The starting design is a helical minibinder of 74 residues, modelled against an ArsR family transcriptional regulator from a Candidatus Woesearchaeota archaeon.

Target sequence: MSEKNAFLDVLGYNPQAKILDVLITGRRLEYSATGIIRAADIGRATFYKIFPHLLKQSLILLTKKIGNIQLYTINQKNPTVQHLIKLHGQILKGILEQHKQTEIETPETEQIIA

Starting design: QETIEELVREFRRFFEYFKKVYGTSFSEEYFRSRPFKYNQIYYFLELKGNYSEKQMDVLAKKLAEELEKLEKEQ

The predicted pose of the binder on its target:
Amino acid sequence: MSEKNAFLDVLGYNPQAKILDVLITGRRLEYSATGIIRAADIGRATFYKIFPHLLKQSLILLTKKIGNIQLYTINQKNPTVQHLIKLHGQILKGILEQHKQTEIETPETEQIIA
Amino acid sequence: QETIEELVREFRRFFEYFKKVYGTSFSEEYFRSRPFKYNQIYYFLELKGNYSEKQMDVLAKKLAEELEKLEKEQ
């Protein structure tokens, strides 16, 4: 059973979707390559096979360099990315609505006092 | 119109989702970092509704302050 990642449940548990999930989720942040690899929980070899294609497609931008460290973010000006962000948000809205109902009905309800 | 207390409760449940999803990938220190916390607050507010950018800035500051108070009361 996969972890319950709402975006990946829709798109599939594949490396490219994992990278996109991390960068869309943290789109107000900047990530190093190592940061993306760790957050997306993917192999380094797999990342370096895929990531250049994402850059070539202008889905991801190099935002700045701090010494030898290059920082990246999702390219929010790209219309394709804008649609992906809307999809990601729509999927997560379902989680917000389900949490209101499901949190009360959790099968392992803890009872501290009578 | 939702109160700040209601927004805090909803945000904490939203934030717990990310702890579950990314808990093995990020350190606890990273989850508590101000940049990550603000990123998640803004995302939450964007999903909640039709707040202007100015309204989101005000609410994000209030949410961050209330969350910090709750953490220190523990």
């Amino acid at each position: 059973m996969s972890e319950k990642n709402a975006f990946l449940d829709v798109l599939g548990y594949n490396p490219q979707a994992k990278i996109l999930d991390v960068l869309i989720t943290g789109r107000r942040l900047e990530y190093s390559a190592t940061g993306i690899i760790r957050a997306a929980d993917i192999g380094r070899a797999t990342f370096y096979k895929i990531f250049p294609h994402l850059l070539k497609q202008s889905l991801i931008l190099l935002t700045k360099k701090i010494g030898n460290i290059q920082l990246y973010t999702i390219n929010q000006k790209n219309p394709t990315v804008q649609h992906l962000i809307k999809l990601h948000g729509q999927i997560l809205k379902g989680i917000l609505e389900q949490h209101k109902q499901t949190e009360i009905e959790t099968p392992e309800t803890e009872q501290i006092i009578a | 119109q939702e109160t700040i207390e209601e927004l805090v409760r909803e945000f904490r449940r939203f934030f717990e989702y990310f702890k579950k999803v990314y808990g093995t990938s990020f350190s606890e220190e990273y989850f508590r970092s101000r940049p990550f916390k603000y990123n998640q607050i803004y995302y939450f507010l964007e999903l909640k509704g039709n707040y202007s950018e100015k309204q989101m800035d005000v609410l994000a500051k209030k949410l961050a302050e209330e969350l910090e108070k709750l953490e220190k009361e523990q």

The binder rests mainly on its first and third helices. In helix 1, F14, Y17 and F18 lie against target L92, I95 and L96, while Y22 hydrogen-bonds to target D21. In helix 3, N39 and E46 engage the target loop around R27 and R28, and Y43 and L47 cover the target helix near G89. All structures and binding effects here are computational judgments of a predicted interface, not measurements.

Q: What does Y43F/L47E do to the starting design?

A: The predicted effect is strongly negative, and no reliable pose emerges. Binder Y43 loses the hydroxyl available for bonding to target H88 and the G89 backbone, while position 47 brings a charge toward target L92 and L96. Either change could be responsible.

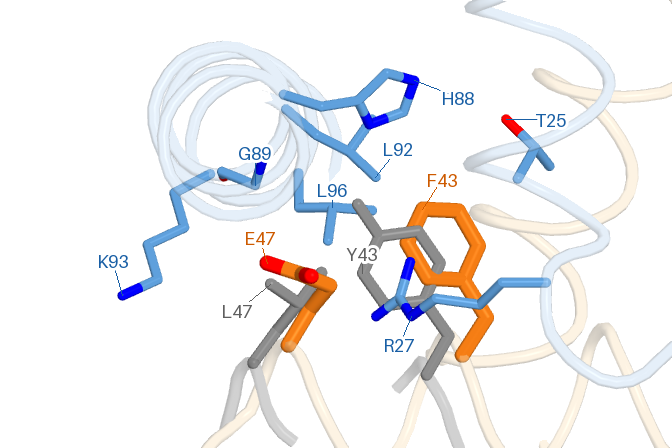
Y43F/L47E near target H88, G89, L92 and L96, with old side chains in gray, new ones in orange and target residues in blue. Here and below, any dashes link polar atoms that lie close in one sampled model; the text goes by what most predictions agree on, which may be fewer bonds.

Q: How does F14R fare?

A: The modelled interface deteriorates sharply. The binder's phenylalanine packs against target L96, whereas arginine only grazes target L92. A charged side chain probably suits this leucine surface poorly.

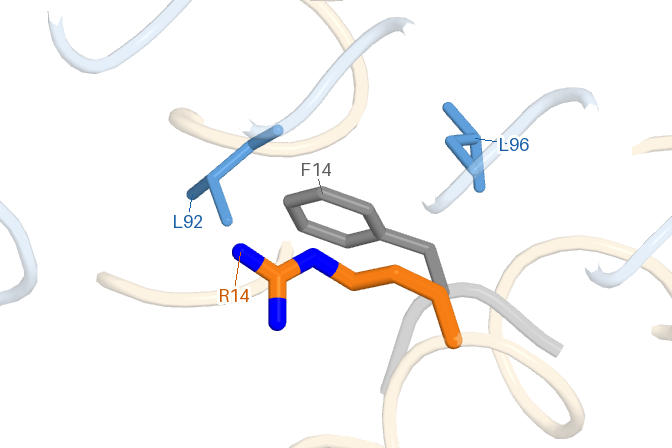
F14R beside target L92 and L96.

Q: What follows from Y17M/F26L/L47I?

A: The predicted effect is heavily negative. Binder M17 rests on target L96, giving up tyrosine's packing on target A6 and I95 and its hydrogen bond to the A6 backbone. Binder L26 still meets target A39, while I47 keeps target L92 and K93 but leaves G89 and L96. The cost cannot be pinned on one change.

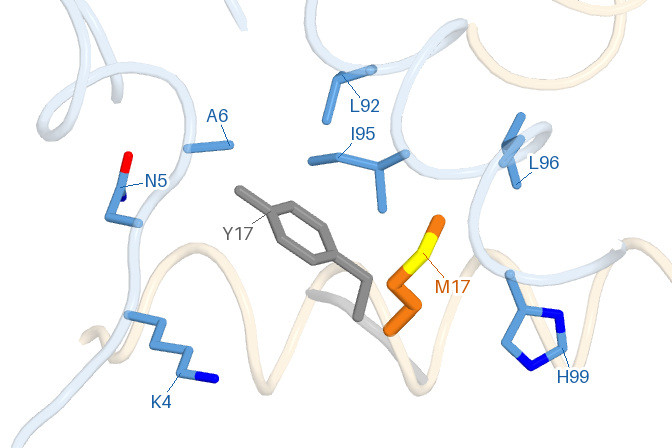
Y17M with target A6, L92, I95 and L96.

Q: What happens with E16R/Y22M/Y30E?

A: The modelled interface improves, making this the best design so far. The pose shifts, and binder position 22 trades its hydrogen bond to target D21 for packing on target F7 and H88, plus a backbone hydrogen bond to target N5. Neither R16 nor E30 of the binder touches the target steadily. Methionine's flexible, nonpolar chain is a plausible contributor, though this variant does not isolate it.

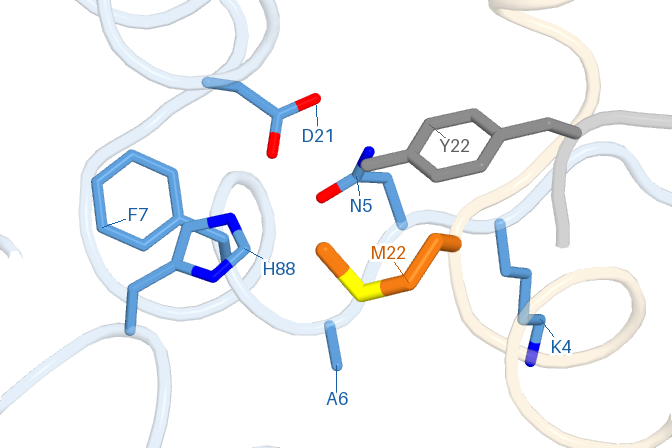
Y22M near target N5, F7, D21 and H88, with the old binder overlaid on the new pose.

Q: On that design, what does M22L/F36S/Y43M do?

A: Its predicted effect is severely negative, leaving no dependable pose. The changes replace binder M22 against target F7 and H88, shrink F36 at the edge of target L29, and remove the Y43 ring and its hydrogen bond to target H88. Disturbing both contacts with that histidine may be too much, but the causes are inseparable.

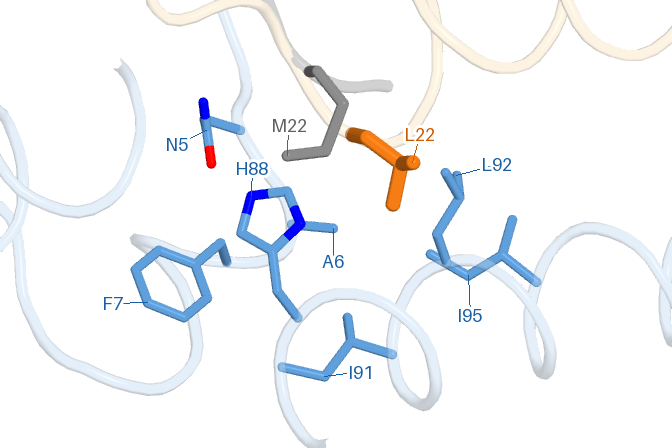
M22L near target F7, H88 and L92, with the variant overlaid on the earlier design's pose.

Q: How does N39Q turn out?

A: The modelled interface deteriorates greatly. Binder N39 hydrogen-bonds to the backbone of target T25, R27 and R28. Glutamine loses the R27 bond, though it adds other contacts with the loop, and the salt bridge from binder E53 to target R28 disappears. The shorter amide appears to match the loop's geometry better.

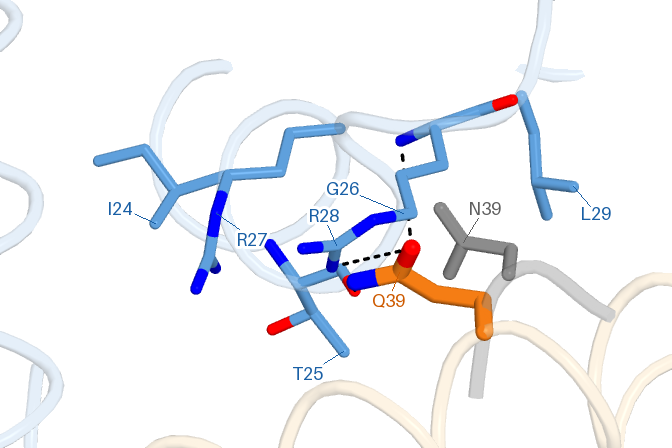
N39Q against the target stretch from I24 to L29.

Q: What about L47I alone?

A: The predicted effect is negative by a wide margin. Like leucine, the binder's isoleucine packs on target G89, L92 and K93, so the contacts do not explain the drop. Branching close to the backbone may fit this helical position less well.

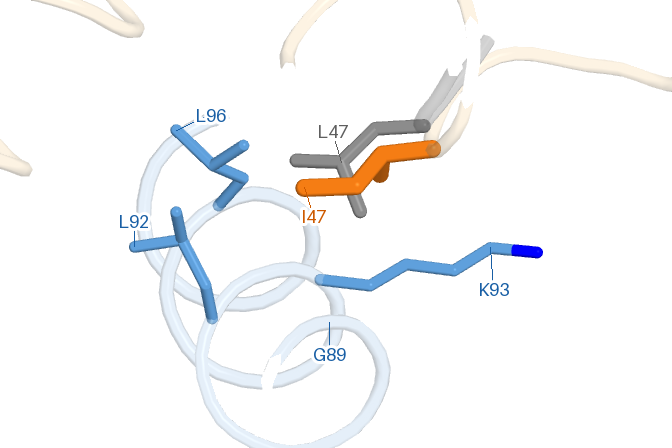
L47I facing target G89, L92, K93 and L96.

Q: What does S25D do?

A: The predicted effect is neutral, and serine stays. Binder S25 only brushes target D21 and A39, while aspartate lands near the like-charged target E3. This loop position may be exposed enough to tolerate the repulsion.

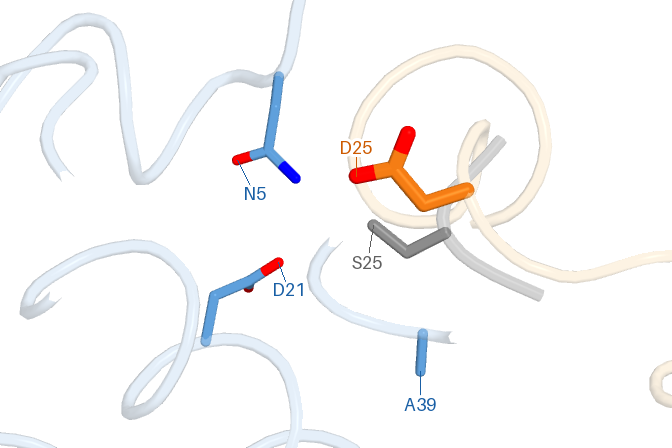
S25D near target N5, D21 and A39.

Q: How does R13F fare?

A: The predicted effect is positive, and the change is carried forward. The binder's arginine forms a salt bridge with target E103 and a hydrogen bond to the target H99 backbone. Phenylalanine gives these up but packs across target L96, H99, K100 and E103. Covering their nonpolar portions seems worth more than the exposed polar interactions.

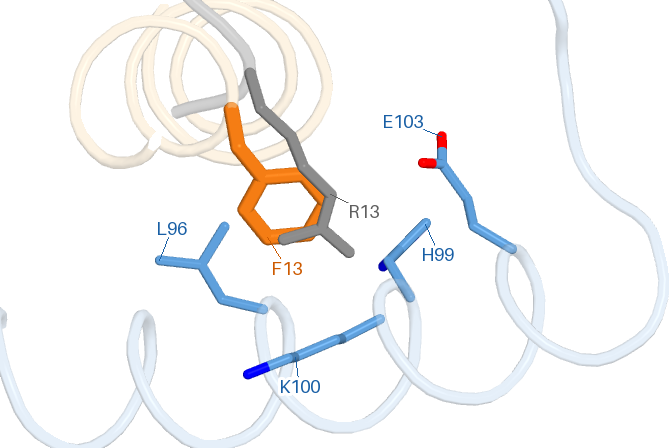
R13F alongside target L96, H99, K100 and E103.

Q: What comes of R12M/F14I?

A: The modelled interface deteriorates badly, and the pose moves. Binder position 12 has no steady target contact before or after, while I14 loses phenylalanine's packing on target L92. Given the F14R result, losing the ring is the likelier cause, though it is not isolated here.

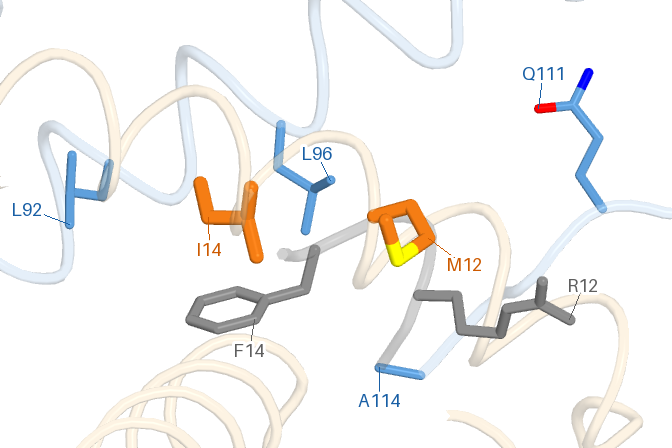
R12M/F14I with target L92, L96, Q111 and A114.

Q: What does Y17Q/F18T/Y43Q do?

A: The predicted effect is strongly negative. Binder Q17 keeps target L96 and H99 but leaves E103. Binder T18 loses target T25 and scarcely reaches L92, and Q43 retains only target R27, letting go of H88 and L92. Together, these smaller polar residues probably leave too much nonpolar surface uncovered.

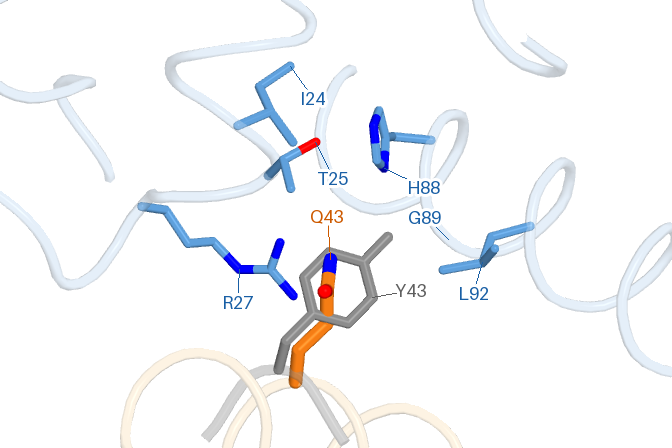
Y43Q among target T25, R27, H88, G89 and L92.

Q: What happens with M22Y?

A: The modelled interface deteriorates. Binder M22 now nestles among target A6, F7, H88, I91 and L92, whereas tyrosine hydrogen-bonds to target N5, D21 and T25 in a shifted pose. This lone reversal supports methionine's part in the earlier gain, suggesting that filling the pocket matters more than bonding beside it.

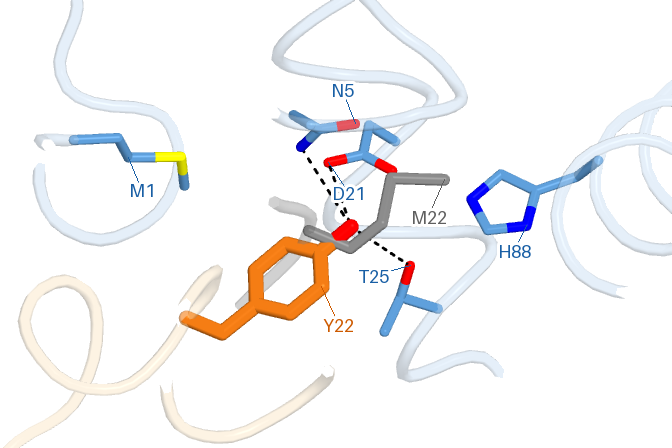
M22Y near target N5, D21, T25 and H88, with the old binder overlaid on the new pose.

Q: How does Y17V/Q40M turn out?

A: The modelled interface improves, so both changes join the best design so far. Binder V17 keeps the packing on target L96 and H99 without tyrosine's hydrogen bond to target E103. Binder M40, like glutamine, just skims target T25, and Y43 regains contact with target G89. A compact residue at 17 may let the helices settle, but neither change is tested alone.

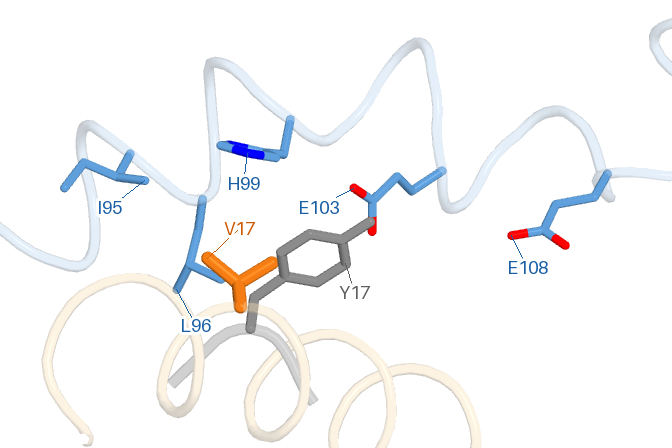
Y17V near target I95, L96, H99 and E103.

Q: What does F13M do?

A: The modelled interface holds about level, and phenylalanine is kept. The binder's methionine loses target L96 but still lies along H99, K100 and E103. A sizeable nonpolar side chain seems sufficient here, with or without a ring.

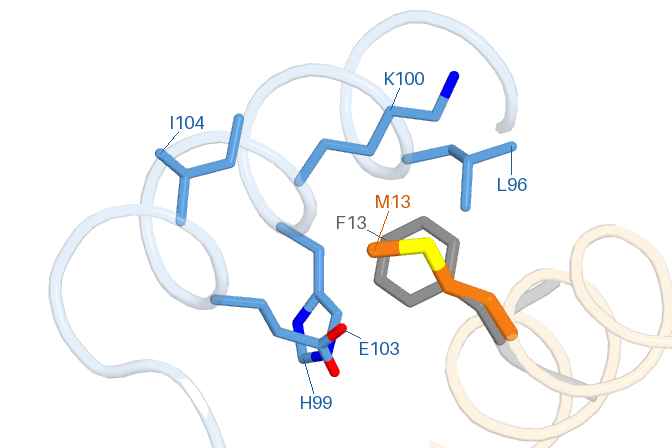
F13M alongside target L96, H99, K100 and E103.

Q: What about Y42W?

A: The predicted effect is negligible, so tyrosine remains. Either binder ring packs on target R28, as aromatics often do against arginine. With tryptophan, the salt bridges from binder E46 and E53 to that arginine vanish and binder M40 packs on target T25, with little net consequence.

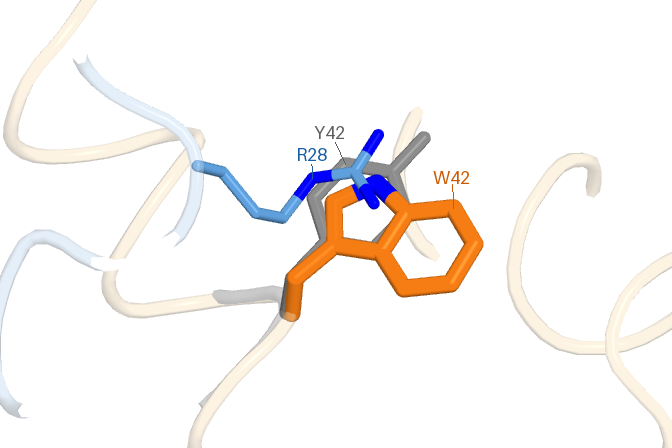
Y42W against target R28.

Q: How does K20A fare?

A: The modelled interface is essentially unchanged, and lysine is retained. Binder K20 hardly reaches target K4, and alanine has no steady partner, so there is apparently little to lose.

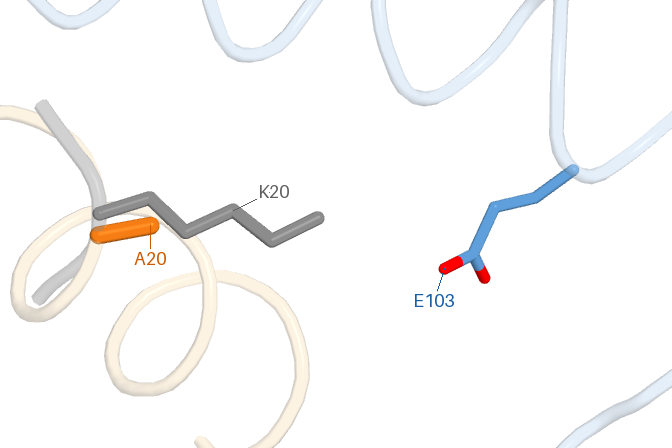
K20A shown with target E103.

Q: What follows from M22N/F36Y?

A: The predicted effect is negative. Binder N22 hydrogen-bonds to target N5 but abandons the pocket lined by target A6, F7, H88, I91 and L92. Binder Y36 packs more fully on target L29 than phenylalanine does. The emptied pocket is the likelier cause, in line with M22Y, although the changes come together.

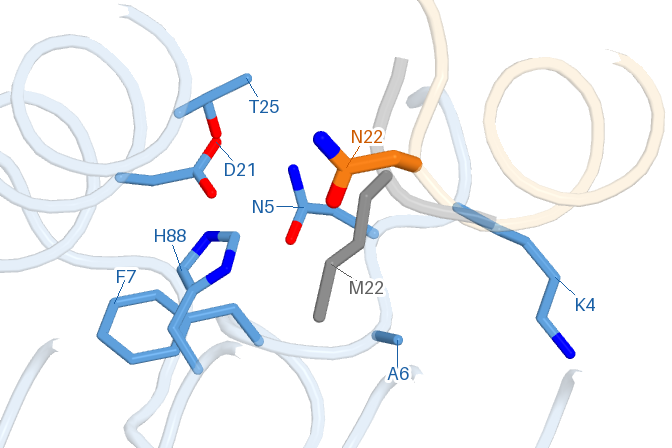
M22N near target N5, A6, F7 and H88.

The best design overall carries R13F/E16R/Y17V/Y22M/Y30E/Q40M. Its modelled interface is confident and far better than the starting one.

Final design: QETIEELVREFRFFFRVFKKVMGTSFSEEEFRSRPFKYNMIYYFLELKGNYSEKQMDVLAKKLAEELEKLEKEQ

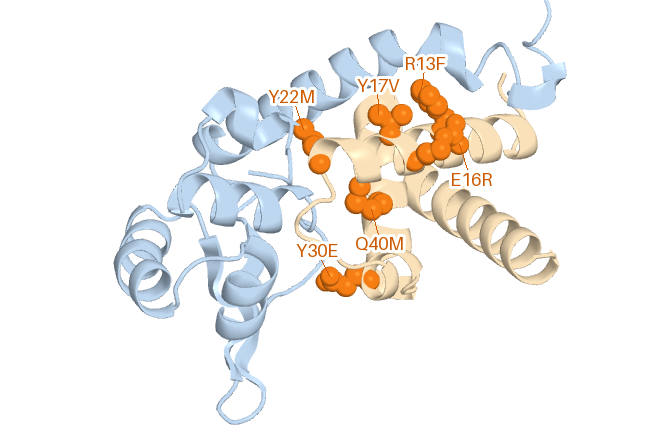
The final complex, with the target in pale blue, the binder in pale orange and side chains that differ from the start as orange spheres.

Against this target, the predictions favor nonpolar coverage of the helix running from H88 to E103. On binder helix 1, that means phenylalanine or methionine at 13, phenylalanine at 14, and methionine at 22 to fill the pocket by target F7 and I91. Binder V17, F18 and Y43 also belong to the favored interface, though they are only ever changed alongside other residues. On helix 3, the predictions favor leucine at 47 and the short amide of N39 against the target's loop backbone. Binder E46 and E53 pair with that loop's arginines, and E30 with target R38, but the separate value of these bridges is unproven. Binder positions 20, 25 and 42 tolerate the replacements tried.

The predictions argue against charge at binder position 14, glutamine at 39, isoleucine at 47, and trading the pocket packing at 22 for hydrogen bonds. Every variant that replaces binder Y43 also fares much worse, so that tyrosine is safest left in place.